# Reading a nanobody interface on an Asp23/Gls24 family protein

The residue to look at first on this site is a phenylalanine on a target loop, with a glycine right after it. It offers a broad, greasy aromatic face, and an aspartate and a valine on a neighbouring strand lie close enough for one binder loop to reach all three.

The target is an Asp23/Gls24 family envelope stress response protein from Nocardiopsaceae, and the binder is a nanobody. Everything said here about structure and binding is computed; none of it has been measured.

Target sequence: MAAADGDPGEVARRLVREAERFPDVVELSSGGFGTLTTPVPGGRVLGVAVRDDSVEVGVVVRFGRPLPEIAAELRRGLTPVAGGRTVHVSVEDVVAGLRDGARTGG

Starting nanobody: QVQLQESGGGLVQPGGSLRLSCAASGSISSKNYVGWYRQAPGKQREPVAISLSKGKTHYAEPVKGRFTISRDNAQNKVYLQMNSLKPEDTAVYYCWLDSADGESVSWGQGTQVTVSS

Co-folded model of the target and the binder:
Amino acid sequence: MAAADGDPGEVARRLVREAERFPDVVELSSGGFGTLTTPVPGGRVLGVAVRDDSVEVGVVVRFGRPLPEIAAELRRGLTPVAGGRTVHVSVEDVVAGLRDGARTGG
Amino acid sequence: QVQLQESGGGLVQPGGSLRLSCAASGSISSKNYVGWYRQAPGKQREPVAISLSKGKTHYAEPVKGRFTISRDNAQNKVYLQMNSLKPEDTAVYYCWLDSADGESVSWGQGTQVTVSS
């Protein structure tokens, strides 16, 4: 059973954890206007906007594979934990790989 | 399916310039991502440049400062301006963009760039 039916904050945190498992993903991104977030008690989950019937997940990815393929793989991998919501993936930025700003255990 | 056709390749001396063009059969204004790859004989296909729909671009380190990607949404074209060309830039250059289903890429046939004395 996926835990996607819970409180939007719980869904958002799960989506972040699952997105971070993808090798291409360096980090989640709140987007150019900072709007890809989900409010929670005491703050916000960055990088995911959870709505009634959809979620939007913003990511920064490593330079390499064509971005549509990365986005499609993320969409498929995140759908099981989205609580029946349609998953939209937005690649917000690209970085040069493992040199700077990336977690080394990718 | 979107059809892509690259042009603008050719033989050029080191230090010269070329402008590659990629014509798309469908609208690119709805595409989030477009880019260029290249492949030299006997080597893996490698990324060269990408353009996100909001204007952000990224370049492979060997071409940074010398190459510029751009797009013309009204004409459904993507360009790669290549300056200060080096023999190491010799390759077949391919453009790409989102496929019609949004799950894979559409690739062009490629255009040969040869940088040689």
């Amino acid at each position: 059973m996926a835990a996607a039916d819970g409180d939007p904050g719980e869904v958002a945190r799960r989506l972040v954890r699952e997105a971070e498992r993808f090798p291409d993903v360096v980090e989640l991104s709140s987007g150019g206007f900072g709007t890809l977030t989900t409010p929670v008690p005491g703050g916000r989950v960055l990088g995911v906007a959870v709505r009634d019937d959809s979620v939007e997940v913003g990511v920064v990815v490593r330079f390499g594979r064509p971005l549509p393929e990365i986005a499609a793989e993320l969409r498929r991998g995140l759908t099981p934990v989205a609580g029946g919501r349609t998953v939209h993936v937005s690649v917000e930025d690209v970085v040069a790989g493992l040199r700077d700003g990336a977690r080394t255990g990718g | 399916q979107v059809q892509l056709q690259e042009s603008g390749g050719g033989l050029v001396q080191p230090g010269g310039s070329l402008r590659l063009s990629c014509a798309a059969s469908g609208s690119i204004s709805s595409k989030n991502y477009v880019g260029w790859y290249r492949q030299a004989p006997g080597k893996q296909r490698e990324p060269v440049a990408i353009s996100l729909s909001k204007g952000k671009t990224h370049y492979a380190e060997p071409v940074k400062g010398r190459f510029t990607i751009s797009r013309d949404n009204a004409q459904n074209k993507v360009y790669l301006q290549m300056n200060s060309l080096k023999p190491e830039d010799t390759a077949v250059y391919y453009c790409w963009l989102d496929s019609a289903d949004g799950e894979s890429v559409s690739w062009g046939q490629g255009t040969q760039v040869t940088v040689s004395s």

Numbering simply counts along each chain, so it won't match antibody schemes. The phenylalanine is the target's F63, and its neighbours are D93 and V94. The site also includes the loop from G64 to P66, the helix residues L67, P68, A71 and R75, and the strand residues H88 to V91. In the starting pose, the binder's CDR2 covers F63, D93 and V94 through I50, L52, K56 and H58. Y33 in CDR1 and W96 in CDR3 sit by the helix, while the framework residues Y37, P47, A60 and W107 line the loop.

## CDR2 and CDR3 around the helix

The first variant is L52W + Y59R + D98V. In CDR2, L52 packs against the target's D93 and Y59 only grazes F63. D98, in CDR3, has no lasting contact. The variant falls far behind the starting design in the prediction, so the start remains the best design so far. The model settles on no trustworthy pose, which leaves no new contacts to read. The bulk of W52 may be part of the problem, but three mutations arrive together and can't be separated.

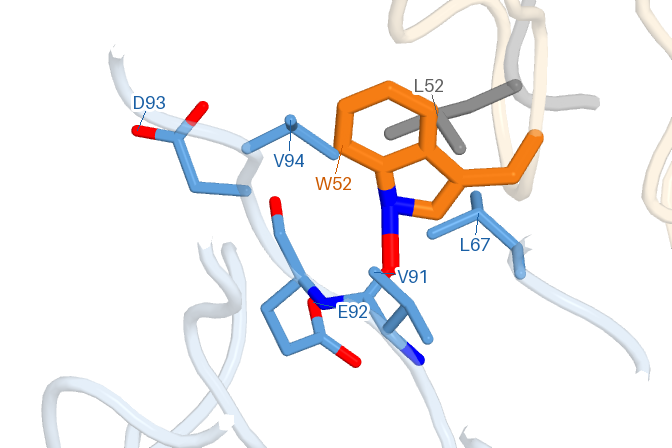
Close-up of L52W near the target's L67, V91, E92, D93 and V94, with the old side chain gray, the new one orange and the target's residues blue. Each close-up shows one of several predicted models, with close polar atoms joined by dashes; the text goes by what most predictions agree on, which may be fewer bonds.

Next comes D98L alone, at the same CDR3 position, where the aspartate touches nothing steadily. This one comes out ahead and becomes the best design so far. L98 now packs on the target's L67 and P68, probably because an apolar side chain suits that apolar patch better than a charged one does. Elsewhere, the binder's R45 forms a salt bridge with the target's E69, L52 reaches V94 and D101 packs on H88, while Y33 lets go of P68.

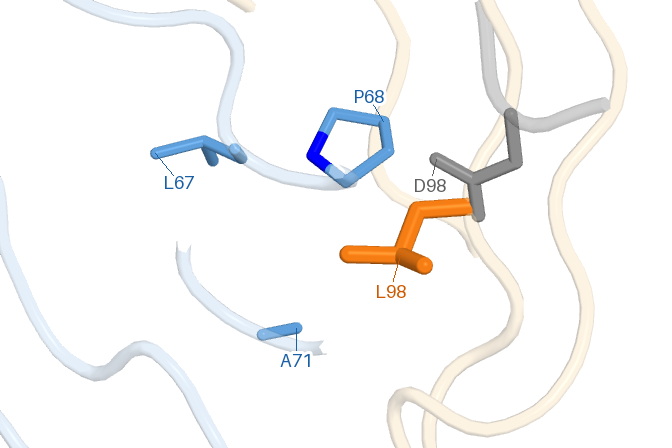
Close-up of D98L beside the target's L67, P68 and A71.

## CDR3 along H88 and V89

D101N + E103A changes two acids further along CDR3. D101 packs on the target's H88 and pairs backbone to backbone with V89. E103 hydrogen-bonds to H88 and packs on it. The model finds this variant more likely to bind, and it is carried forward. N101 keeps both of its predecessor's contacts. A103 gives up H88 and merely brushes R75, but the neighbouring G102 gains a backbone hydrogen bond with V89. That extra bond may help; the contacts don't show which mutation matters more.

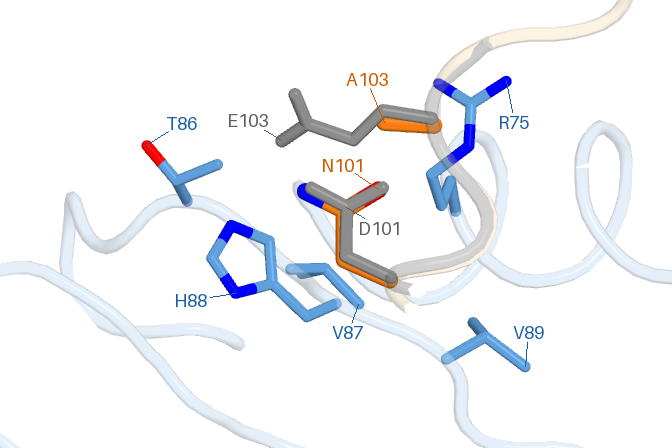
Close-up of D101N and E103A near the target's R75, T86, V87, H88 and V89.

## CDR2 over F63, D93 and V94

The next variant combines G55D + H58Y + A100G. H58, in CDR2, packs on the target's F63 and V94, and hydrogen-bonds to D93 and to the backbone of V94. G55 has no steady contact, and A100 in CDR3 just grazes V89. In the prediction the trio comes out ahead, and it becomes the best design so far. Y58 still packs on F63 and V94 and still bonds to D93, though the bond to V94's backbone is gone. G100 lightly touches V89 and S90, and D55 touches nothing. L52 adds V91, while K56 trades its salt bridge with D93 for a hydrogen bond to the backbone of E92. A plausible reason is that tyrosine offers a larger aromatic surface while staying polar enough for D93, but the other two mutations share the result.

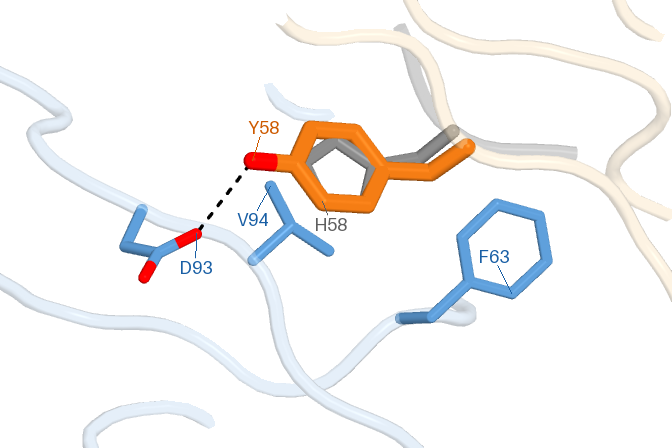
Close-up of H58Y near the target's F63, D93 and V94.

I50W + L52F + G100E puts larger side chains at three positions. I50 packs on the target's F63 and L67, L52 covers V91, D93 and V94, and G100 has only its light touch on V89 and S90. The model ranks this far behind, and the best design so far stays in place. The whole pose shifts. W50 packs on L67, V91 and V94 and hydrogen-bonds to V91's backbone, but leaves F63. F52 moves to S90 and V91, away from D93, and E100 bonds to R75 through its own backbone. Y33's bond to V91's backbone, R45's salt bridge with E69 and P47's contact with G64 all disappear. Perhaps the two bulky rings in CDR2 don't fit the original arrangement.

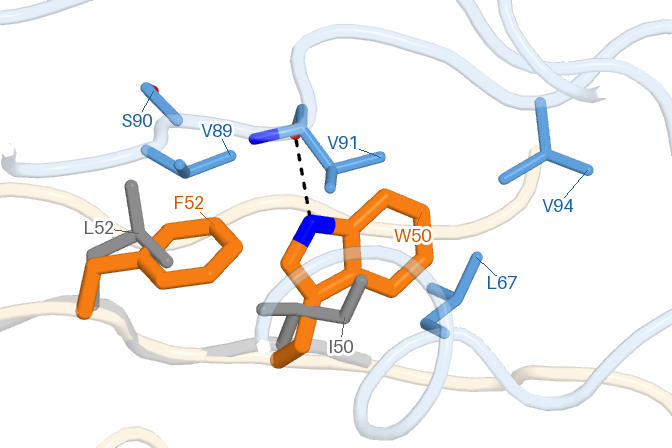
Close-up of I50W and L52F, with the old binder laid onto the new pose, near the target's L67, V89, S90, V91 and V94.

Y58H + S99G + G100A restores the starting residues at 58 and 100 and adds a change at S99, which has no steady contact. Y58 is the residue that packs on F63 and V94 and bonds to D93; G100 only skims V89 and S90. By the model, this variant is much less likely to bind, and it is dropped. H58 keeps F63 and V94 and bonds to V94's backbone, but loses D93. K56 takes up a salt bridge with D93 instead and gives up E92's backbone. W96 gains P66, I50 swaps L67 for V94, and L52 loses V91. Neither G99 nor A100 makes steady contact. The smaller ring at 58 may be a poorer fit, though S99G clouds the comparison.

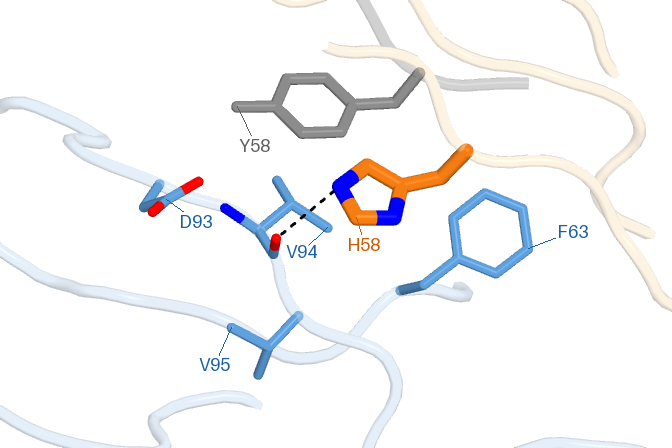
Close-up of Y58H near the target's F63, D93, V94 and V95.

## Residues without steady target contact

V34M + S104D changes one residue in CDR1 and one in CDR3, neither of which has a steady contact with the target. The prediction puts this variant level with the best design so far, which is kept. M34 and D104 don't touch the target either, which would fit the lack of any clear effect.

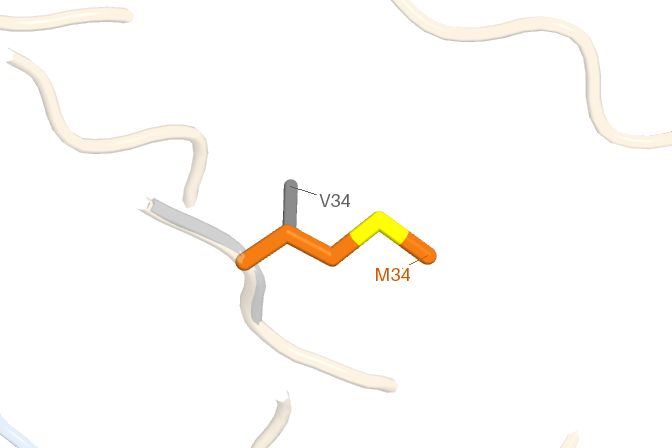
Close-up of V34M, with no target residue close enough to be drawn.

## CDR2 together with its neighbours

L52Y + Y58I + L98M touches both sides of the interface. L52 packs on the target's V91, D93 and V94; Y58 has F63, V94 and the bond to D93; L98 packs on L67, P68 and A71. The variant lands far behind and is not kept. Y52 hydrogen-bonds to D93 and to V94's backbone but no longer covers V91. I58 packs on F63, V94 and V95, and M98 holds all three of leucine's contacts. K56 loses its bond to E92's backbone. One likely weakness is that I58, being purely apolar, can't hydrogen-bond to D93.

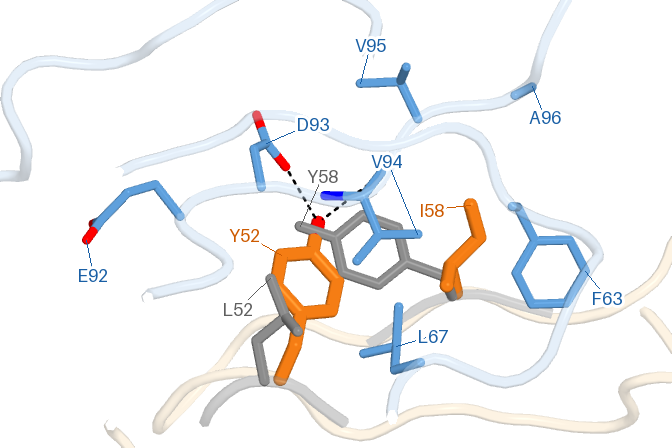
Close-up of L52Y and Y58I near the target's F63, L67, E92, D93, V94, V95 and A96.

With Y58E + Y59V + L98S, the tyrosine that bonds to D93 and the leucine that packs on L67, P68 and A71 both change, along with Y59, which barely reaches F63. Again the prediction is far worse, and the best design so far stands. No dependable pose emerges, so there are no new contacts to compare. E58 would bring a negative charge towards the target's D93, and that repulsion may contribute.

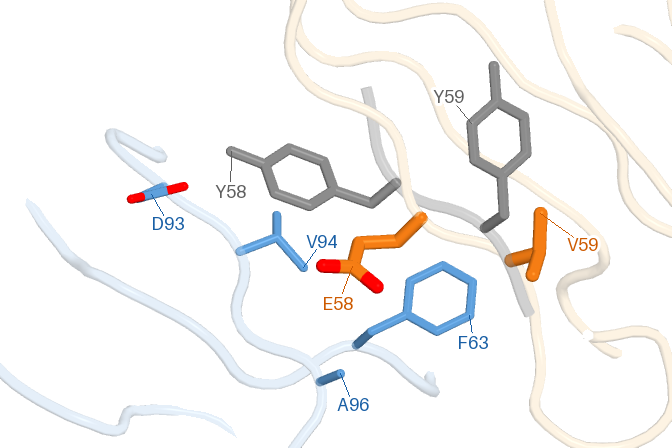
Close-up of Y58E and Y59V near the target's F63, D93, V94 and A96.

I50R + Y58E + Y59F keeps the glutamate at 58 but leaves L98 alone. Here I50 gives up its packing on the target's F63 and L67, Y58 its contacts with F63, V94 and D93, and Y59 its faint touch on F63. This too is far less likely to bind, by the model, and is set aside. The pose is again unreliable. A charged arginine is an unpromising replacement where isoleucine meets two apolar residues, though E58 could be equally to blame.

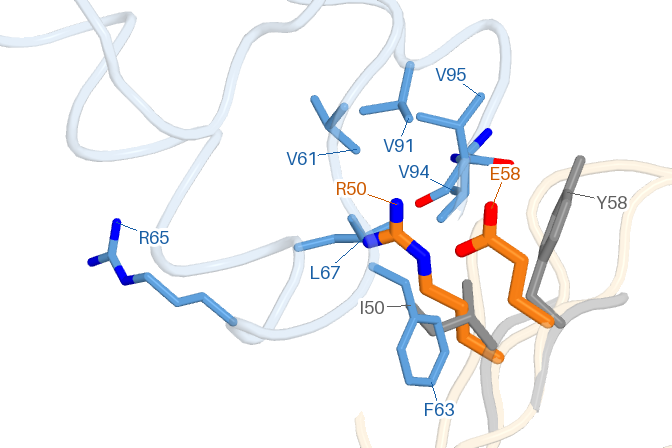
Close-up of I50R and Y58E, with the variant laid onto the earlier design's pose, near the target's V61, F63, R65, L67, V91, V94 and V95.

Y33L + I50Y + N101V involves all three CDRs. Y33 packs on the target's V91 and hydrogen-bonds to its backbone, I50 covers F63 and L67, and N101 packs on H88 while pairing with V89's backbone. The variant comes out far behind, so nothing changes in the best design so far. Y50 actually gains contacts: F63, L67 and V94, plus hydrogen bonds to the backbones of G64 and R65. L33 keeps V91 but not the hydrogen bond, V101 scarcely meets H88, and both 101 and 102 lose their backbone bonds with V89. Those lost hydrogen bonds may outweigh what Y50 adds.

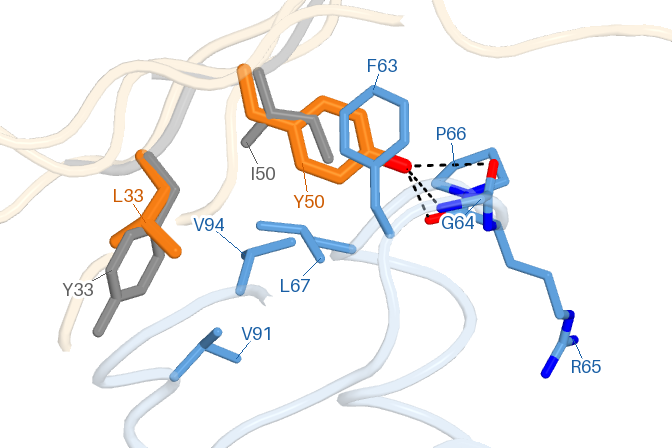
Close-up of Y33L and I50Y near the target's F63, G64, R65, P66, L67, V91 and V94.

## CDR3 on L67, P68 and A71

W96Y is a single mutation in CDR3, where W96 packs on the target's L67 and P68. The model sees practically no difference, and the existing design is retained. Y96 packs on the same two residues. Both side chains are aromatic, which probably explains why one can stand in for the other.

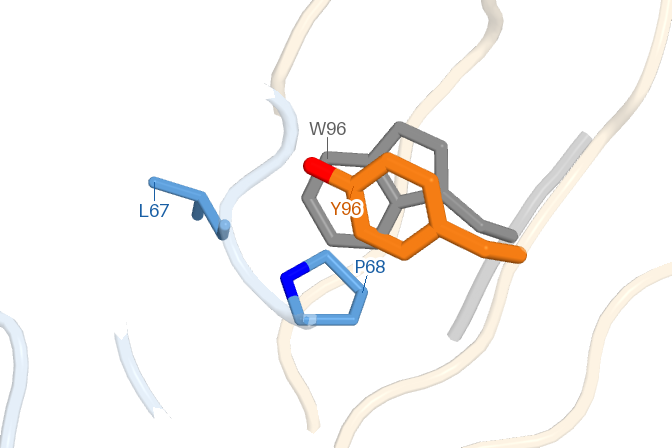
Close-up of W96Y near the target's L67 and P68.

K54P + Y58A + A103E returns to CDR2 and also restores the starting glutamate at 103. K54 has no steady contact, Y58 holds F63, V94 and D93, and A103 just brushes R75. The variant comes out behind, plainly though not drastically, and isn't carried forward. A58 still packs on F63 and V94 but loses the bond to D93. E103 regains both its hydrogen bond and its packing with H88, I50 adds V94, and P54 touches nothing. Alanine's small, apolar side chain is a likely weak point, but the mixture doesn't prove it.

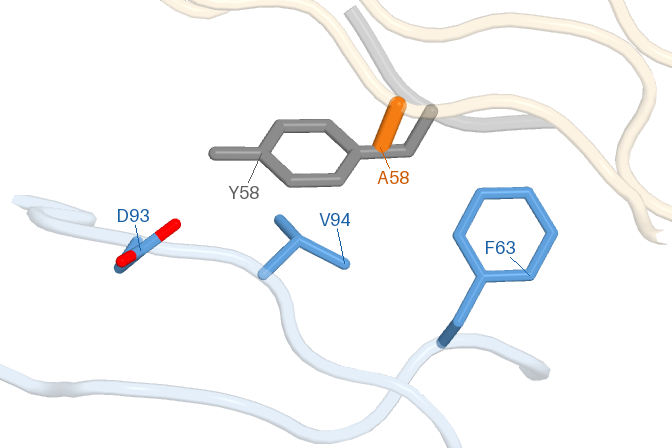
Close-up of Y58A near the target's F63, D93 and V94.

L98I tests the helix contact by itself, replacing the leucine that packs on the target's L67, P68 and A71 with its isomer. Despite the close similarity, the prediction is far worse, and L98 stays. I98 keeps L67 and P68 but loses A71, and G102 loses its backbone bond with V89. Since size and polarity hardly change, the side chain's different branching may be what matters.

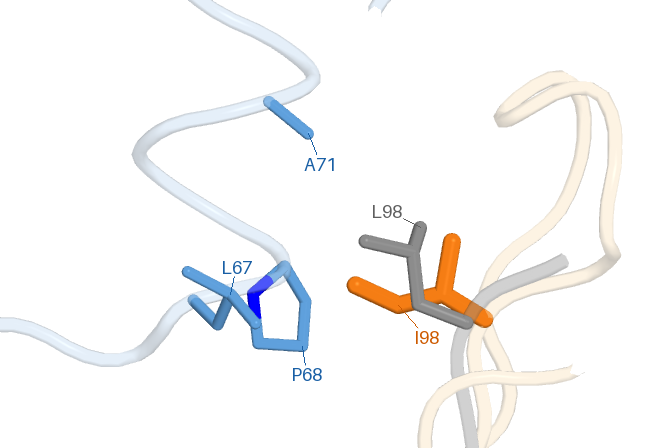
Close-up of L98I near the target's L67, P68 and A71.

L98E puts an acid at that same position, in place of the same three contacts. It, too, ranks far behind and is rejected. E98 has no steady contact with the target, and G102's bond with V89 is lost again. A charged side chain is probably a poor match for this apolar patch.

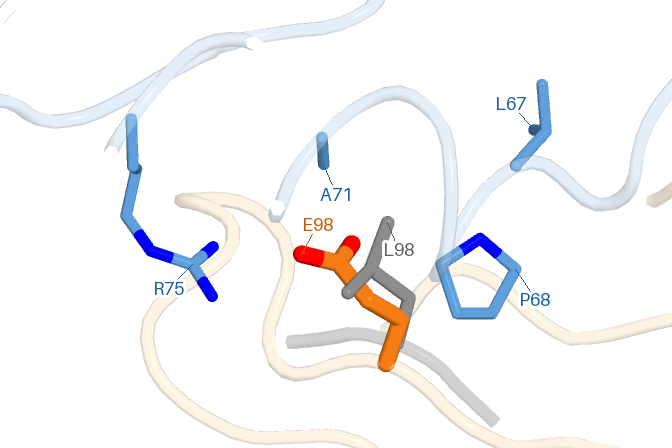
Close-up of L98E near the target's L67, P68, A71 and R75.

V34M + S104D + V105Y repeats an earlier pair and adds a third mutation. V34 and S104 have no steady contact, while V105, near the end of CDR3, packs on the target's P68. This combination comes out ahead and becomes the best design so far. Y105 still packs on P68, M34 and D104 still touch nothing, and new contacts appear elsewhere: K31 hydrogen-bonds to S90, Y37 packs on R65 and I50 reaches V94. Because the pair alone made no clear difference, V105Y seems to bring the gain, at least in this company. An aromatic ring often packs well on proline.

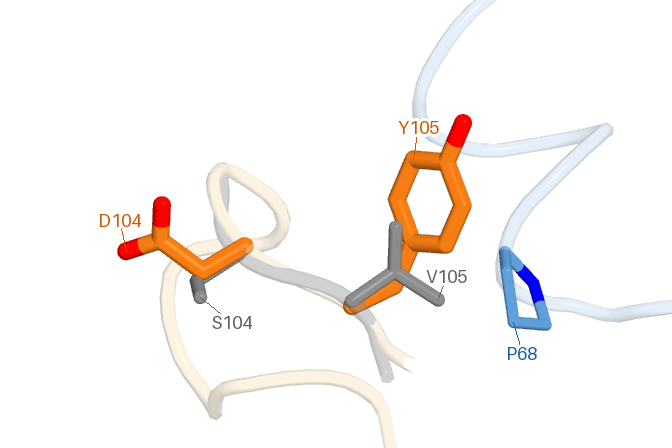
Close-up of S104D and V105Y near the target's P68.

## CDR1 and CDR2 at V91, D93 and V94

Y58L + Y59F + G100R swaps the tyrosine that holds F63, V94 and D93, the one that grazes F63, and the glycine that lightly touches V89 and S90. In the prediction it drops far behind, leaving the best design so far unchanged. L58 packs on F63, V94 and V95 but can't bond to D93, and F59 still only grazes F63. R100 forms a salt bridge with E92 and a hydrogen bond to S90 through its own backbone. Y33 gains L67 and K56 a salt bridge with D93, while K31 loses S90, Y37 loses R65 and L52 loses V91. The missing polar group at 58 is a likely cost, one the new salt bridges don't seem to repay.

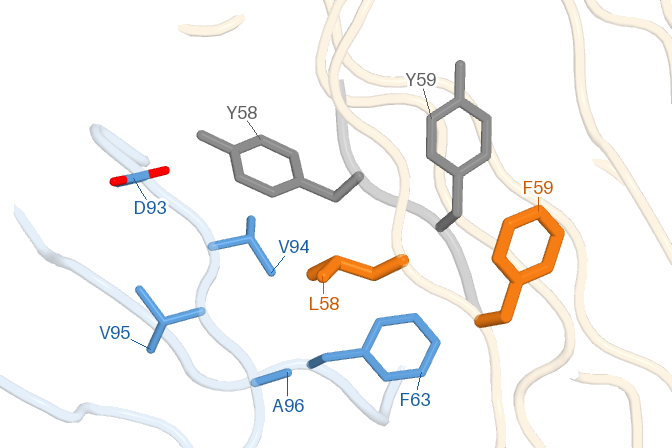
Close-up of Y58L and Y59F near the target's F63, D93, V94, V95 and A96.

Y33D + L52F + Y58G changes three contact residues at once. Y33 packs on V91 and bonds to its backbone, L52 covers V91, D93 and V94, and Y58 holds F63, V94 and D93. The model rates this far less likely to bind, and the best design so far is kept. No reliable pose is left to inspect. Glycine has no side chain with which to replace Y58's contacts, which may be one cause among several.

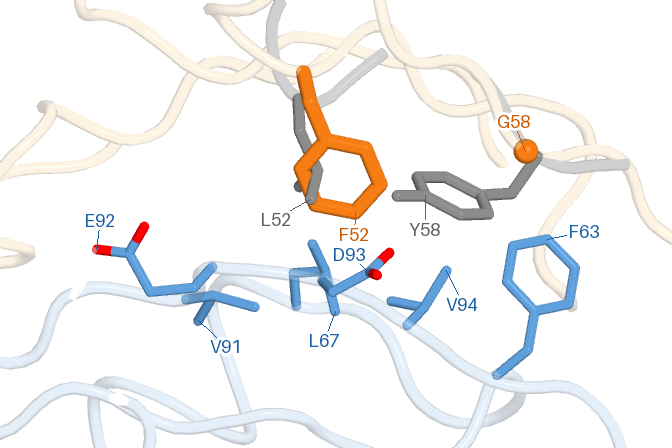
Close-up of L52F and Y58G near the target's F63, L67, V91, E92, D93 and V94.

## The resulting interface

The overall best is therefore the variant that brought in V105Y, together with everything carried forward before it. It is predicted to be far ahead of the starting nanobody, with a confident modelled interface.

Final nanobody: QVQLQESGGGLVQPGGSLRLSCAASGSISSKNYMGWYRQAPGKQREPVAISLSKDKTYYAEPVKGRFTISRDNAQNKVYLQMNSLKPEDTAVYYCWLLSGNGADYSWGQGTQVTVSS

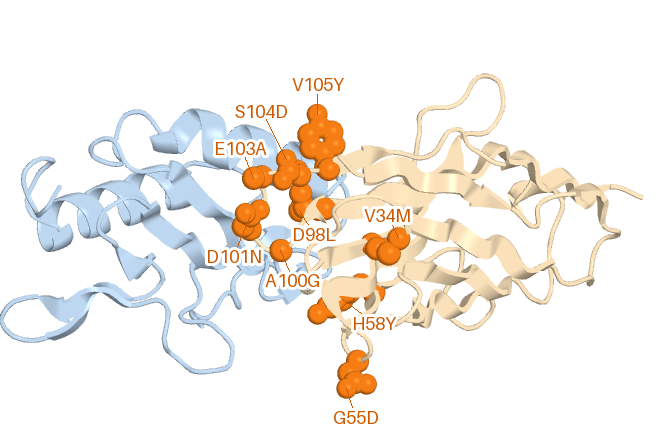
The whole final complex, with the target pale blue, the binder pale orange and the side chains that differ from the start shown as orange spheres.

## What this target wants from a binder

The predictions favor an apolar side chain on the helix patch of L67, P68 and A71, and specifically leucine at binder position 98. Isoleucine and glutamate each fail there on their own in the model, so greasiness alone isn't enough. Nearby, position 96 accepts tryptophan or tyrosine about equally, and tyrosine at 105 looks favorable against P68.

Around F63, D93 and V94, position 58 seems to want a side chain that is both aromatic and able to hydrogen-bond: tyrosine. Histidine, isoleucine, leucine, alanine, glycine and glutamate all appear in variants that fall behind, though always alongside other mutations. With the same caution, keep isoleucine at 50 and leucine at 52, since the variants with larger or charged replacements there fare badly.

Tyrosine at 33 is worth keeping for V91, and asparagine at 101 for H88 and V89, where backbone pairing with the strand recurs in the better designs. Glycine at 100 is the safest choice seen. Above all, the predictions advise against putting a charge on the helix patch, an acid facing D93, or extra bulk into CDR2 merely to collect more contacts.